# An antibody Fv against a Kazal-like domain

The target is a Kazal-like domain-containing protein from Bacteroidota, and the sequence used here may be just one domain of it. The site combines a long, mostly loop stretch with a short strand and a nearby helix, presenting charged groups, hydrophobic patches and exposed backbone.

Target sequence: MKKISAVFILLSIITFSSCSKYKNDGCIDEKRIKENAPCNKMLLPVCGCNGKTYGNACVAENAGVLSWKEGKCN

Starting design: VH: EVQLVESGGGLVQPKGSLKLSCAASGFTFKKYSMNWVRQAPGKGLEWVARILSYRNDYATYYADSVKDRFTISRDDSQSMLYLQMNNLKTEDTAMYYCVRSKYYILFFGVVTVLAYWGQGTLVTVSA VL: DIQMTQSTSSLSASLGDRVTISCRASQDIYNYLNWYQQKPDGTVKVLIYYANKLHSGVPSRFSGSGSGTDYSLTISNLEQEDIATYFCQQSSGGYATFGGGTKLEIK

The predicted pose of the binder on its target:
Amino acid sequence: MKKISAVFILLSIITFSSCSKYKNDGCIDEKRIKENAPCNKMLLPVCGCNGKTYGNACVAENAGVLSWKEGKCN
Amino acid sequence: EVQLVESGGGLVQPKGSLKLSCAASGFTFKKYSMNWVRQAPGKGLEWVARILSYRNDYATYYADSVKDRFTISRDDSQSMLYLQMNNLKTEDTAMYYCVRSKYYILFFGVVTVLAYWGQGTLVTVSA
Amino acid sequence: DIQMTQSTSSLSASLGDRVTISCRASQDIYNYLNWYQQKPDGTVKVLIYYANKLHSGVPSRFSGSGSGTDYSLTISNLEQEDIATYFCQQSSGGYATFGGGTKLEIK
């Protein structure tokens, strides 16, 4: 079966066996997603913990991203 | 497969009250922001109210034209959206649509569209 | 409240034409601008989101442009099925405000 969905691949990539570490609390917290909350368009890219580049920290925060670093992802 | 079915419309006198319902199916209702949008005969679309999902503590937003007269609410266990309309006016006469939002996470923002529309229920406010 | 103005309320064009529909916001809405099509039977579909992103399943002859307070929807190579009313809608903050609509008819 080649379609290990992105969800299954994400789950199987977490190789440590700790239950609390694998609670599916990855990079995105759905409770933090803010629909329709505008951000300015200042280009100050950040690299989210999910490997996705956001245009600035405001966008990453509104997307529910739990942590990020300044700069684009590689 | 997303289905939104409105009911509860009808004829009502000015200053009266009416409660609209929307039965939702084909998706995980509790995860989505829901809206009411209305269209008066021969007129354009007017957004009326929004209620966010449990993730945002069911926060509500209202158009100025209906604020303090209308109350949006939801019952996630029954997949139902409601609109309680009080102190109705003739300008509230319209087709009322139940609408599910969809959001997109983009480089410069988290944006929302009014993606899925019901067939509508007609409210007529007339003396 | 943010007001959305579509200055043209109705528009007549021929098959194959290129049509542009304008929309103006009363203040900067930072590209939080969507376009909707309402067919004569009343059904409503999303065409464009975030000013210029084509929604899934929408023909590529539809495009959006603009920024700040001024936005446009362009329909190239107009087809019979494009008979509809077109609405812009701002989605900044928890609110959603529609323009007045532009009714498109084919000669």
């Amino acid at each position: 079966m080649k379609k290990i969905s992105a969800v299954f691949i994400l789950l199987s990539i977490i190789t440590f066996s700790s239950c609390s570490k694998y609670k599916n609390d990855g990079c995105i917290d759905e409770k933090r997603i803010k629909e329709n909350a505008p951000c300015n368009k200042m280009l100050l890219p950040v690299c989210g913990c999910n490997g996705k580049t956001y245009g600035n920290a405001c966008v990453a925060e509104n997307a529910g991203v739990l942590s990020w670093k300044e700069g684009k992802c590689n | 497969e997303v289905q939104l079915v409105e009911s509860g419309g009808g004829l009502v006198q000015p200053k009266g009250s009416l409660k609209l319902s929307c039965a939702a199916s084909g998706f995980t209702f509790k995860k989505y922001s829901m809206n009411w949008v209305r269209q008066a005969p021969g007129k354009g679309l007017e957004w009326v109210a929004r209620i966010l999902s449990y993730r945002n503590d069911y926060a509500t937003y209202y158009a100025d034209s209906v604020k303090d007269r209308f109350t949006i609410s939801r019952d996630d266990s029954q997949s139902m959206l409601y609109l309680q309309m009080n102190n109705l006016k003739t300008e509230d006469t319209a087709m009322y649509y139940c609408v599910r939002s969809k959001y997109y996470i983009l480089f410069f923002g988290v944006v929302t569209v009014l993606a899925y529309w019901g067939q509508g229920t007609l409210v007529t406010v007339s003396a | 409240d943010i007001q959305m103005t579509q200055s043209t309320s109705s528009l007549s064009a021929s098959l194959g034409d290129r049509v542009t529909i304008s929309c103006r916001a009363s203040q900067d809405i930072y590209n939080y601008l969507n376009w909707y099509q309402q067919k004569p039977d009343g059904t409503v579909k999303v065409l464009i989101y975030y000013a210029n992103k084509l929604h899934s399943g929408v023909p590529s002859r539809f495009s959006g442009s603009g920024s700040g307070t001024d936005y446009s929807l362009t329909i190239s190579n107009l087809e019979q099925e494009d008979i509809a009313t077109y609405f812009c809608q701002q989605s900044s903050g928890g609110y959603a405000t529609f323009g007045g609509g532009t009714k498109l008819e084919i000669k």

Residues are numbered sequentially along each chain, with no antibody numbering scheme. Binder residues are marked heavy or light. All structures and effects on binding are computed, and none has been tested experimentally. Each round alters the working design, the best one so far.

## Heavy CDR3 beside target I33 to N36

Round 1 makes the replacement heavy Y103G, which is predicted to bind more loosely than the starting design. The tyrosine lies against target I33 and E35, and glycine has no side chain to cover them. The variant cannot be placed reliably on the target, so its contacts are unknown, and it is dropped.

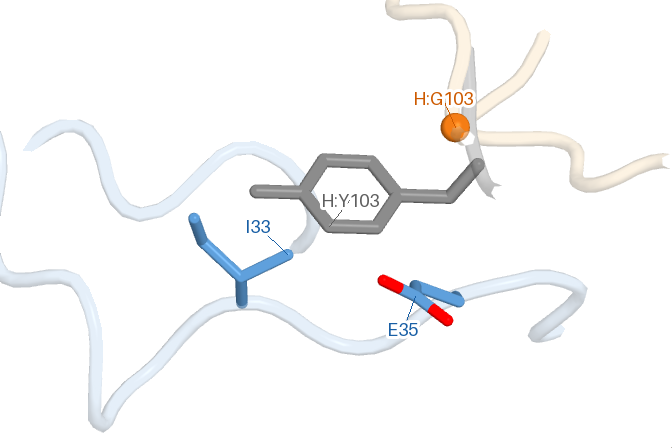
Heavy Y103G beside target I33 and E35, with the old side chain in gray, the new in orange and target residues in blue. In every panel, a dashed line is a polar contact in that particular model; only those that persist from model to model count as bonds in the text.

In round 2, the binder carrying heavy V110S is predicted to underperform the working design. The valine rests on target N62 and A63 while its backbone hydrogen bonds to that of target N36. Serine is smaller and polar, and may fill this spot poorly, though the variant's placement is too uncertain to tell. Valine stays.

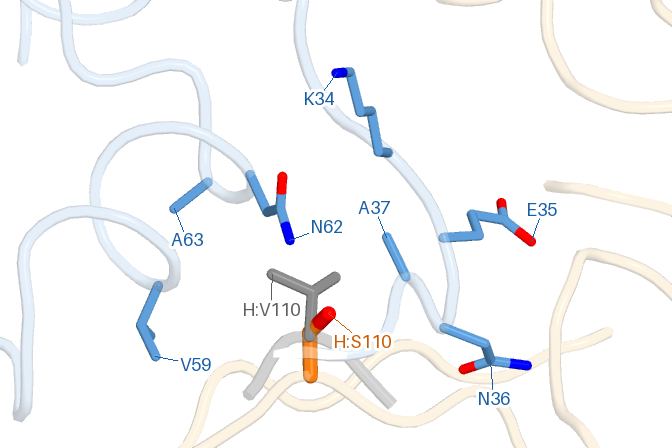
Heavy V110S near target E35, N36, N62 and A63.

With heavy Y103K/light Y30S in round 3, the modeled interaction is greatly strengthened. The lysine keeps contact with target I33 but not E35, and the serine meets target P38, where the tyrosine only grazed target K41. Heavy V110 and T112 now touch target E35, which loses its hydrogen bond from heavy S33, and light Y32 reaches target N36. The interface seems to resettle, but neither replacement can be credited alone. Both enter the working design.

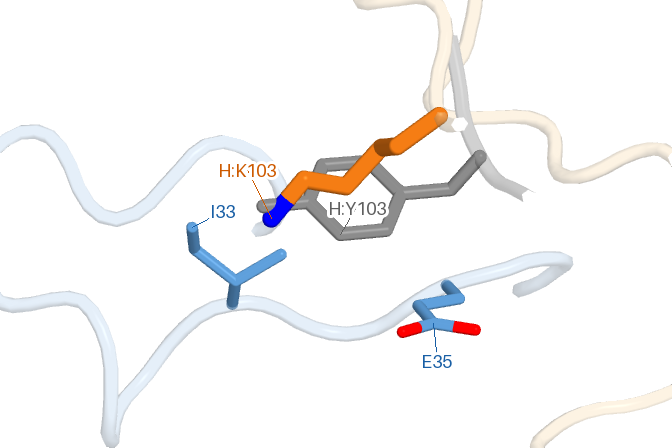
Heavy Y103K beside target I33 and E35.

Round 4's variant, heavy K103G, is expected to bind far less strongly. It removes the side chain lying along target I33, and again no trustworthy placement emerges. Since glycine fares worse than both tyrosine and lysine, this position likely needs a side chain long enough to cover I33. Lysine stays.

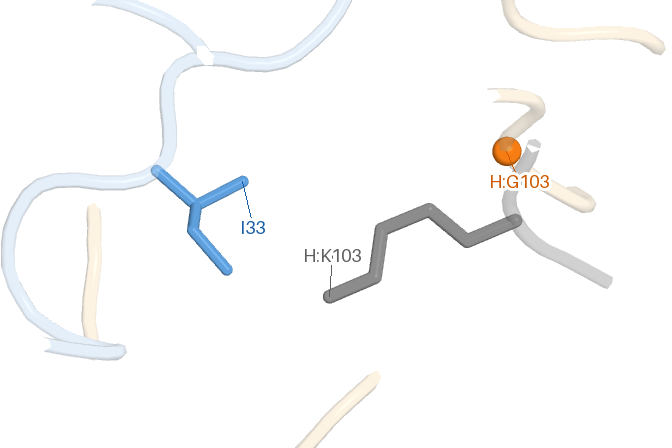
Heavy K103G beside target I33.

## Light CDR1 and the middle of heavy CDR3

Round 5 brings light N31D/Y32F, predicted to be tighter than the working design. The asparagine by now only skims target K41, whereas aspartate forms a salt bridge with it. Phenylalanine gives up the tyrosine's hydrogen bond to the target A37 backbone, but keeps touching target N36 and A37 and adds P38. Charge pairing and ring packing could each contribute, and both replacements are kept.

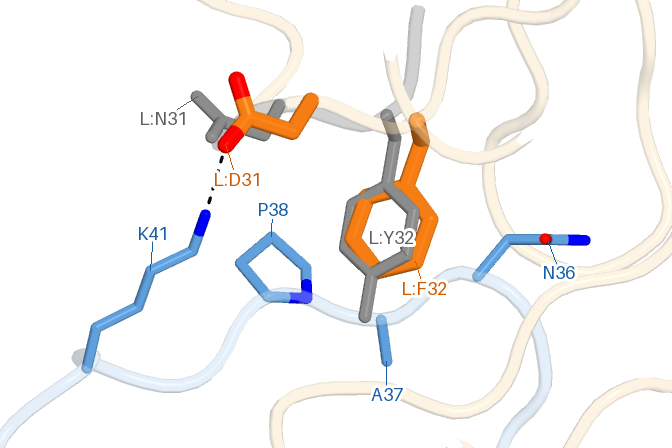
Light N31D/Y32F with target N36, A37, P38 and K41.

The binder carrying heavy F107E, in round 6, is expected to fall short of the working design. The phenylalanine covers target L43, Y54 and G55. Glutamate retains the backbone hydrogen bond to G55 but loses that packing, suggesting that a charged group is a poor substitute on this largely nonpolar patch. It is discarded.

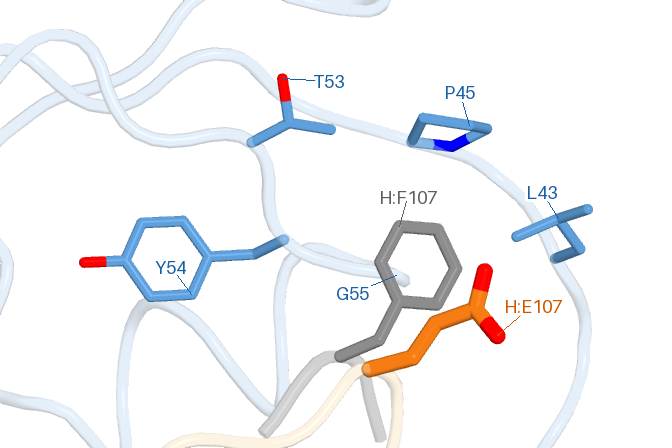
Heavy F107E near target L43, Y54 and G55.

In round 7's heavy G109E variant, the predicted interaction is weakened. Glycine hardly reaches target V59, while glutamate touches target P38 and C39 and hydrogen bonds to the C39 backbone. Light Y50 also gains a hydrogen bond to target K41. These added contacts do not explain the result, though partly burying a charge may cost more than they return. Glycine remains.

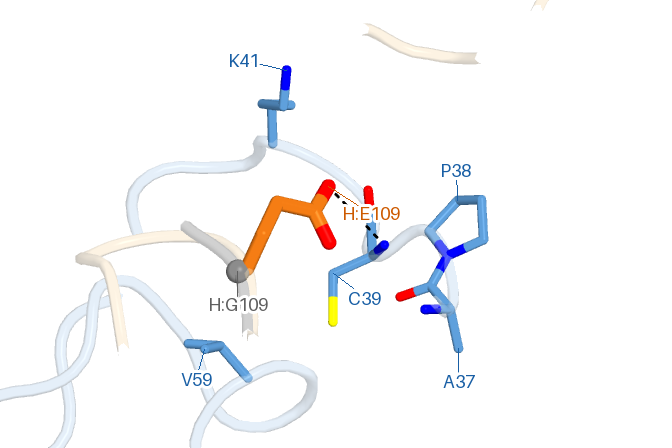
Heavy G109E among target P38, C39, K41 and V59.

Round 8's heavy I105R variant is computed to bind much less strongly. The backbone still hydrogen bonds to target K52, but the isoleucine's contact with target A63 disappears. Heavy F108 also loses target L43, and heavy V110 loses target N62. A long, charged side chain here appears to unseat its neighbors in the loop, and isoleucine is retained.

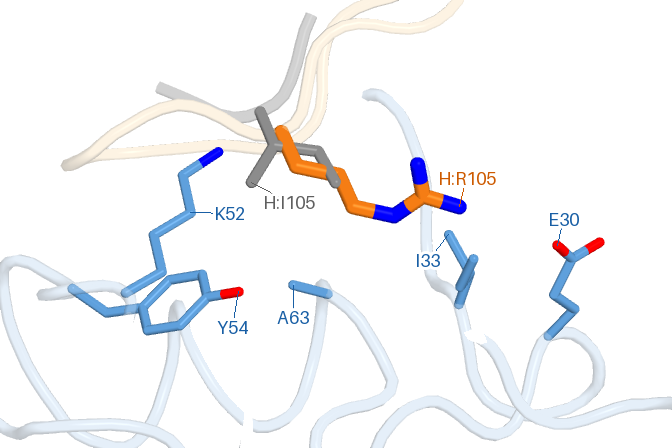
Heavy I105R near target K52, Y54 and A63.

Round 9 makes heavy G109A, modeled as a tighter binder than the working design. Both residues only brush target V59, so the contacts offer no explanation. A methyl group may steady the loop without the bulk and charge that glutamate brought. Alanine is carried forward.

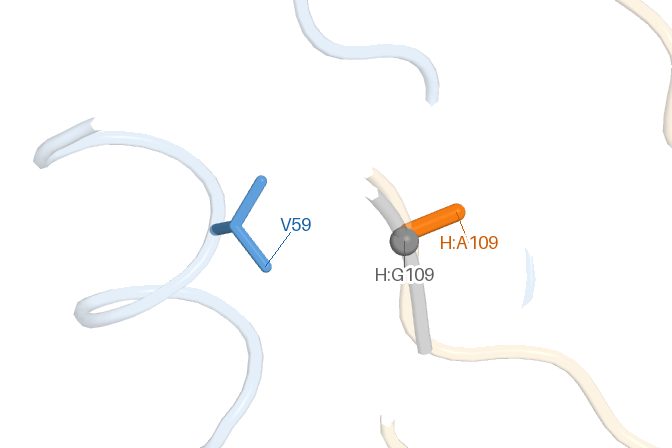
Heavy G109A beside target V59.

## The loops facing target N36 and E30

In round 10, the binder with light S91Y is predicted to do worse than the working design. Either residue touches target N36, but with tyrosine, light G93 loses its hydrogen bonds to N36. Heavy T112 also trades packing against target E35 for a hydrogen bond. The large ring probably crowds the space around N36, and serine stays.

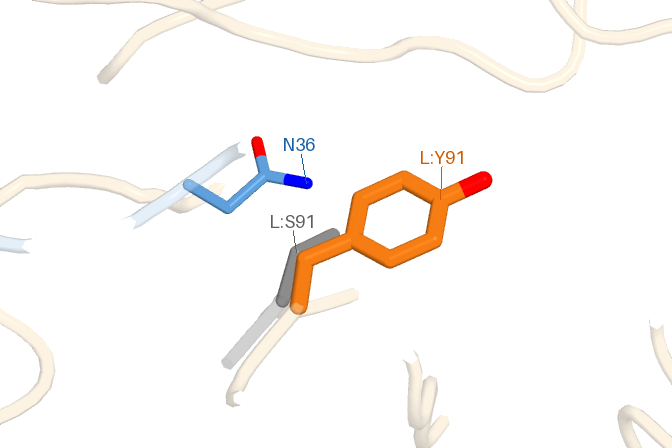
Light S91Y beside target N36.

With heavy V110T in round 11, the computed interaction is greatly weakened. Threonine keeps the backbone bond to target N36 and the contact with target E35, but loses target N62 and A63. Heavy I105 comes away from target Y54 and A63, and light S30 from target P38. Threonine is nearly valine's shape, with a hydroxyl in place of a methyl, so this result and serine's point to a need for a nonpolar side chain. Valine is kept.

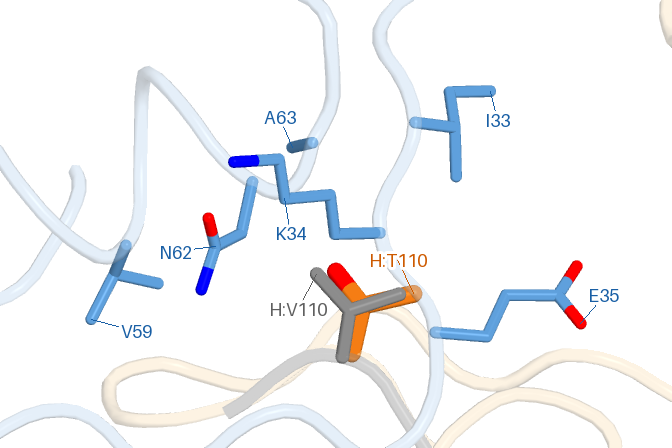
Heavy V110T near target E35, V59, N62 and A63.

Round 12's heavy R55P variant is expected to bind about as strongly as the working design. Proline still touches target E30, but the arginine's salt bridge is gone, as is the hydrogen bond from heavy N56 to the E30 backbone. These bonds may be worth little because water competes for them. With no gain, arginine remains.

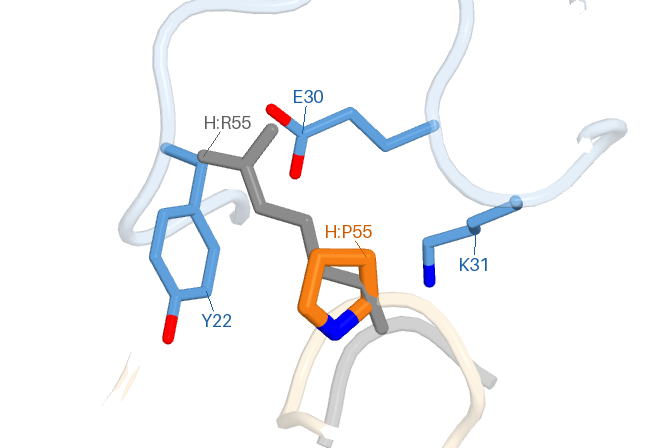
Heavy R55P near target E30 and K31.

Round 13 tries light F32I/G93A, predicted to be indistinguishable from the working design. Isoleucine holds target N36 and P38 but not A37. Alanine keeps glycine's bond to the N36 backbone while losing the one to its side chain. Light S30 leaves target P38, and heavy I105 loses its bond to target K52. The contacts do not show why these losses are tolerated, and the pair is not adopted.

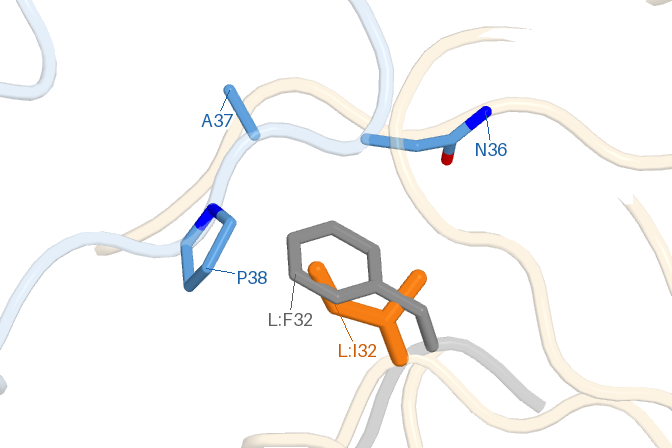
Light F32I with target N36, A37 and P38.

The binder carrying heavy A109G/light G93N, in round 14, is predicted to underperform the working design. Heavy position 109 still only grazes target V59. Asparagine, like alanine at light position 93, keeps only the bond to the target N36 backbone, and light S30 again loses target P38. Undoing round 9 could account for the decline, so the asparagine's own effect is unclear. Neither is kept.

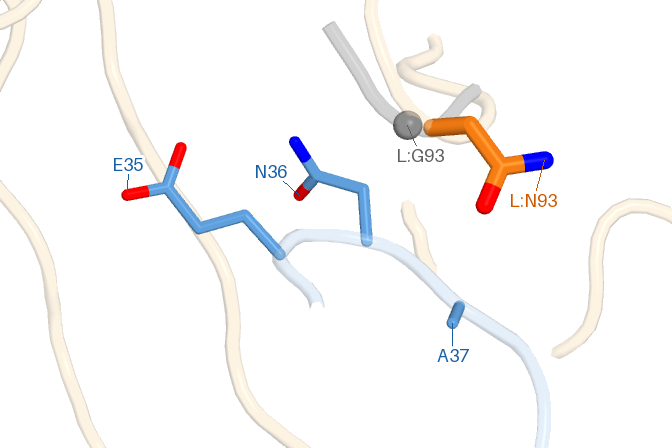
Light G93N near target E35, N36 and A37.

In round 15's heavy N56K variant, the modeled interaction is strengthened. Asparagine hydrogen bonds to the target E30 backbone. Lysine instead lies against target K31 and bonds to the backbones of target K31 and I33. Its reach probably lets the positive amine find carbonyl oxygens at the end of this short helix. It joins the working design.

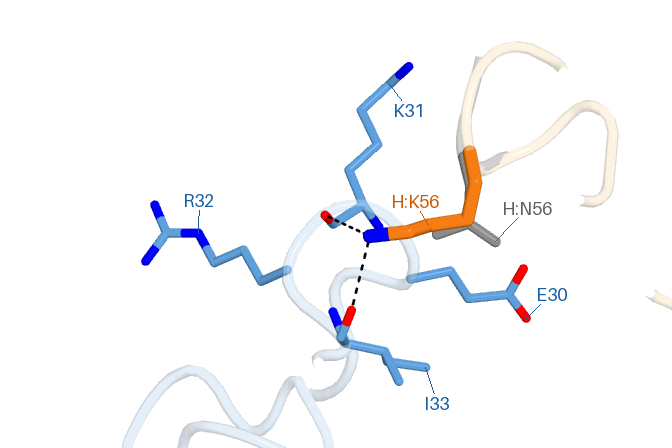
Heavy N56K beside target E30, K31, R32 and I33.

## The CDR3 loops near target N36 and K52 to G55

Round 16's heavy V111G variant is computed to bind about as well as the working design. Neither residue makes more than glancing contact with target N36, so this side chain seems to contribute little. The bond from heavy I105 to target K52 again disappears without evident cost. Valine stays.

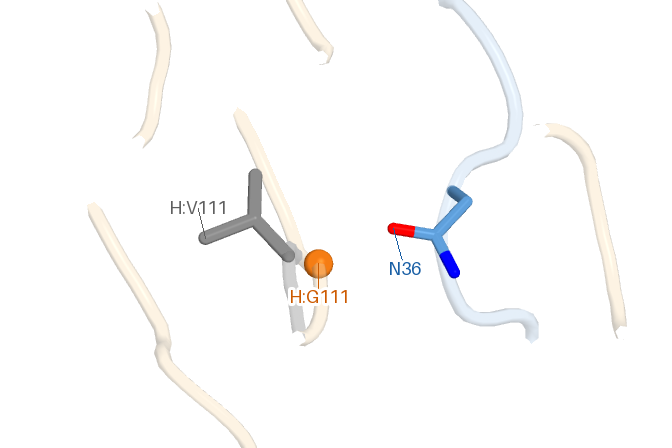
Heavy V111G beside target N36.

Round 17 makes heavy F107I/light S92N, predicted to be looser than the working design. Isoleucine keeps the backbone bond and contact with target G55 but misses target L43 and Y54, and heavy I105 loses its bond to target K52. Light position 92 hardly meets target N36 either way. Losing the broad ring is the likelier cause, in line with round 6, although the pairing leaves this unproven. Both are dropped.

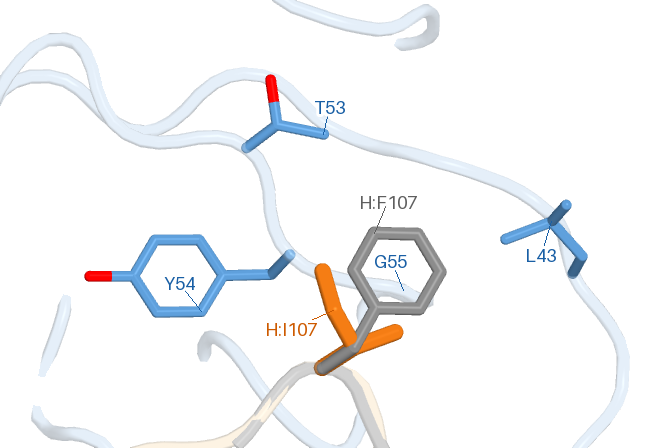
Heavy F107I near target L43, Y54 and G55.

In round 18, the binder with heavy I105L/V111I is expected to trail the working design. Leucine preserves the backbone bond to target K52 but, like arginine, loses target A63. Heavy position 111 remains at the fringe of target N36. Isoleucine's branching close to the backbone may be what fits at heavy position 105, though the two effects are not separated. Neither is adopted.

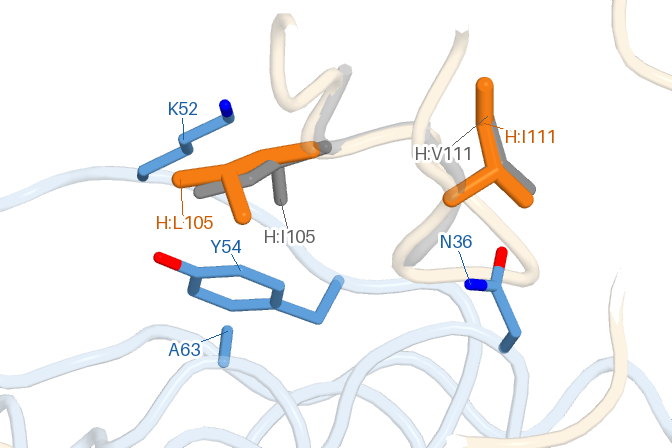
Heavy I105L/V111I with target N36, K52, Y54 and A63.

## The whole interface

The best design is the one from round 15, carrying heavy N56K/Y103K/G109A and light Y30S/N31D/Y32F. It is predicted to bind far better than the start, and its interface is modeled with confidence.

Final design: VH: EVQLVESGGGLVQPKGSLKLSCAASGFTFKKYSMNWVRQAPGKGLEWVARILSYRKDYATYYADSVKDRFTISRDDSQSMLYLQMNNLKTEDTAMYYCVRSKKYILFFAVVTVLAYWGQGTLVTVSA VL: DIQMTQSTSSLSASLGDRVTISCRASQDISDFLNWYQQKPDGTVKVLIYYANKLHSGVPSRFSGSGSGTDYSLTISNLEQEDIATYFCQQSSGGYATFGGGTKLEIK

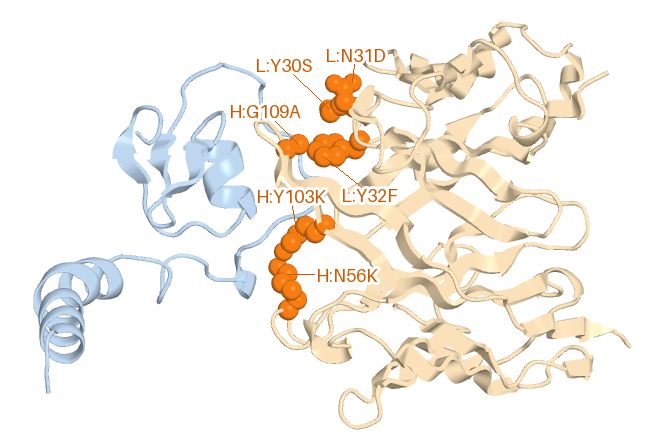
The final complex, with the target in pale blue, the binder in pale orange and side chains that differ from the start as orange spheres.

The predictions favor a nonpolar core in heavy CDR3: I105 against target A63, the ring of F107 across target L43, Y54 and G55, and V110 against target N62 and A63. Heavy F108 covers target K41, L43 and G55 but was never varied. Heavy position 103 does best with a long side chain over target I33, and heavy position 109 with a small alanine.

Around that core, the models favor keeping target N36 hydrogen bonded to heavy V110, heavy T112 and light G93, with a small residue at light position 91. They also favor a lysine at heavy position 56 reaching the target backbone. Light S30 and F32 against target P38, and light D31 opposite target K41, belong to the preferred design, though each arrived with another replacement. The side chains of heavy R55 and V111 appear to matter less.

The changes to avoid, on these predictions, are glycine at heavy 103, charged residues like those tried at heavy 105, 107 and 109, a hydroxyl at heavy 110, and a bulky ring at light 91.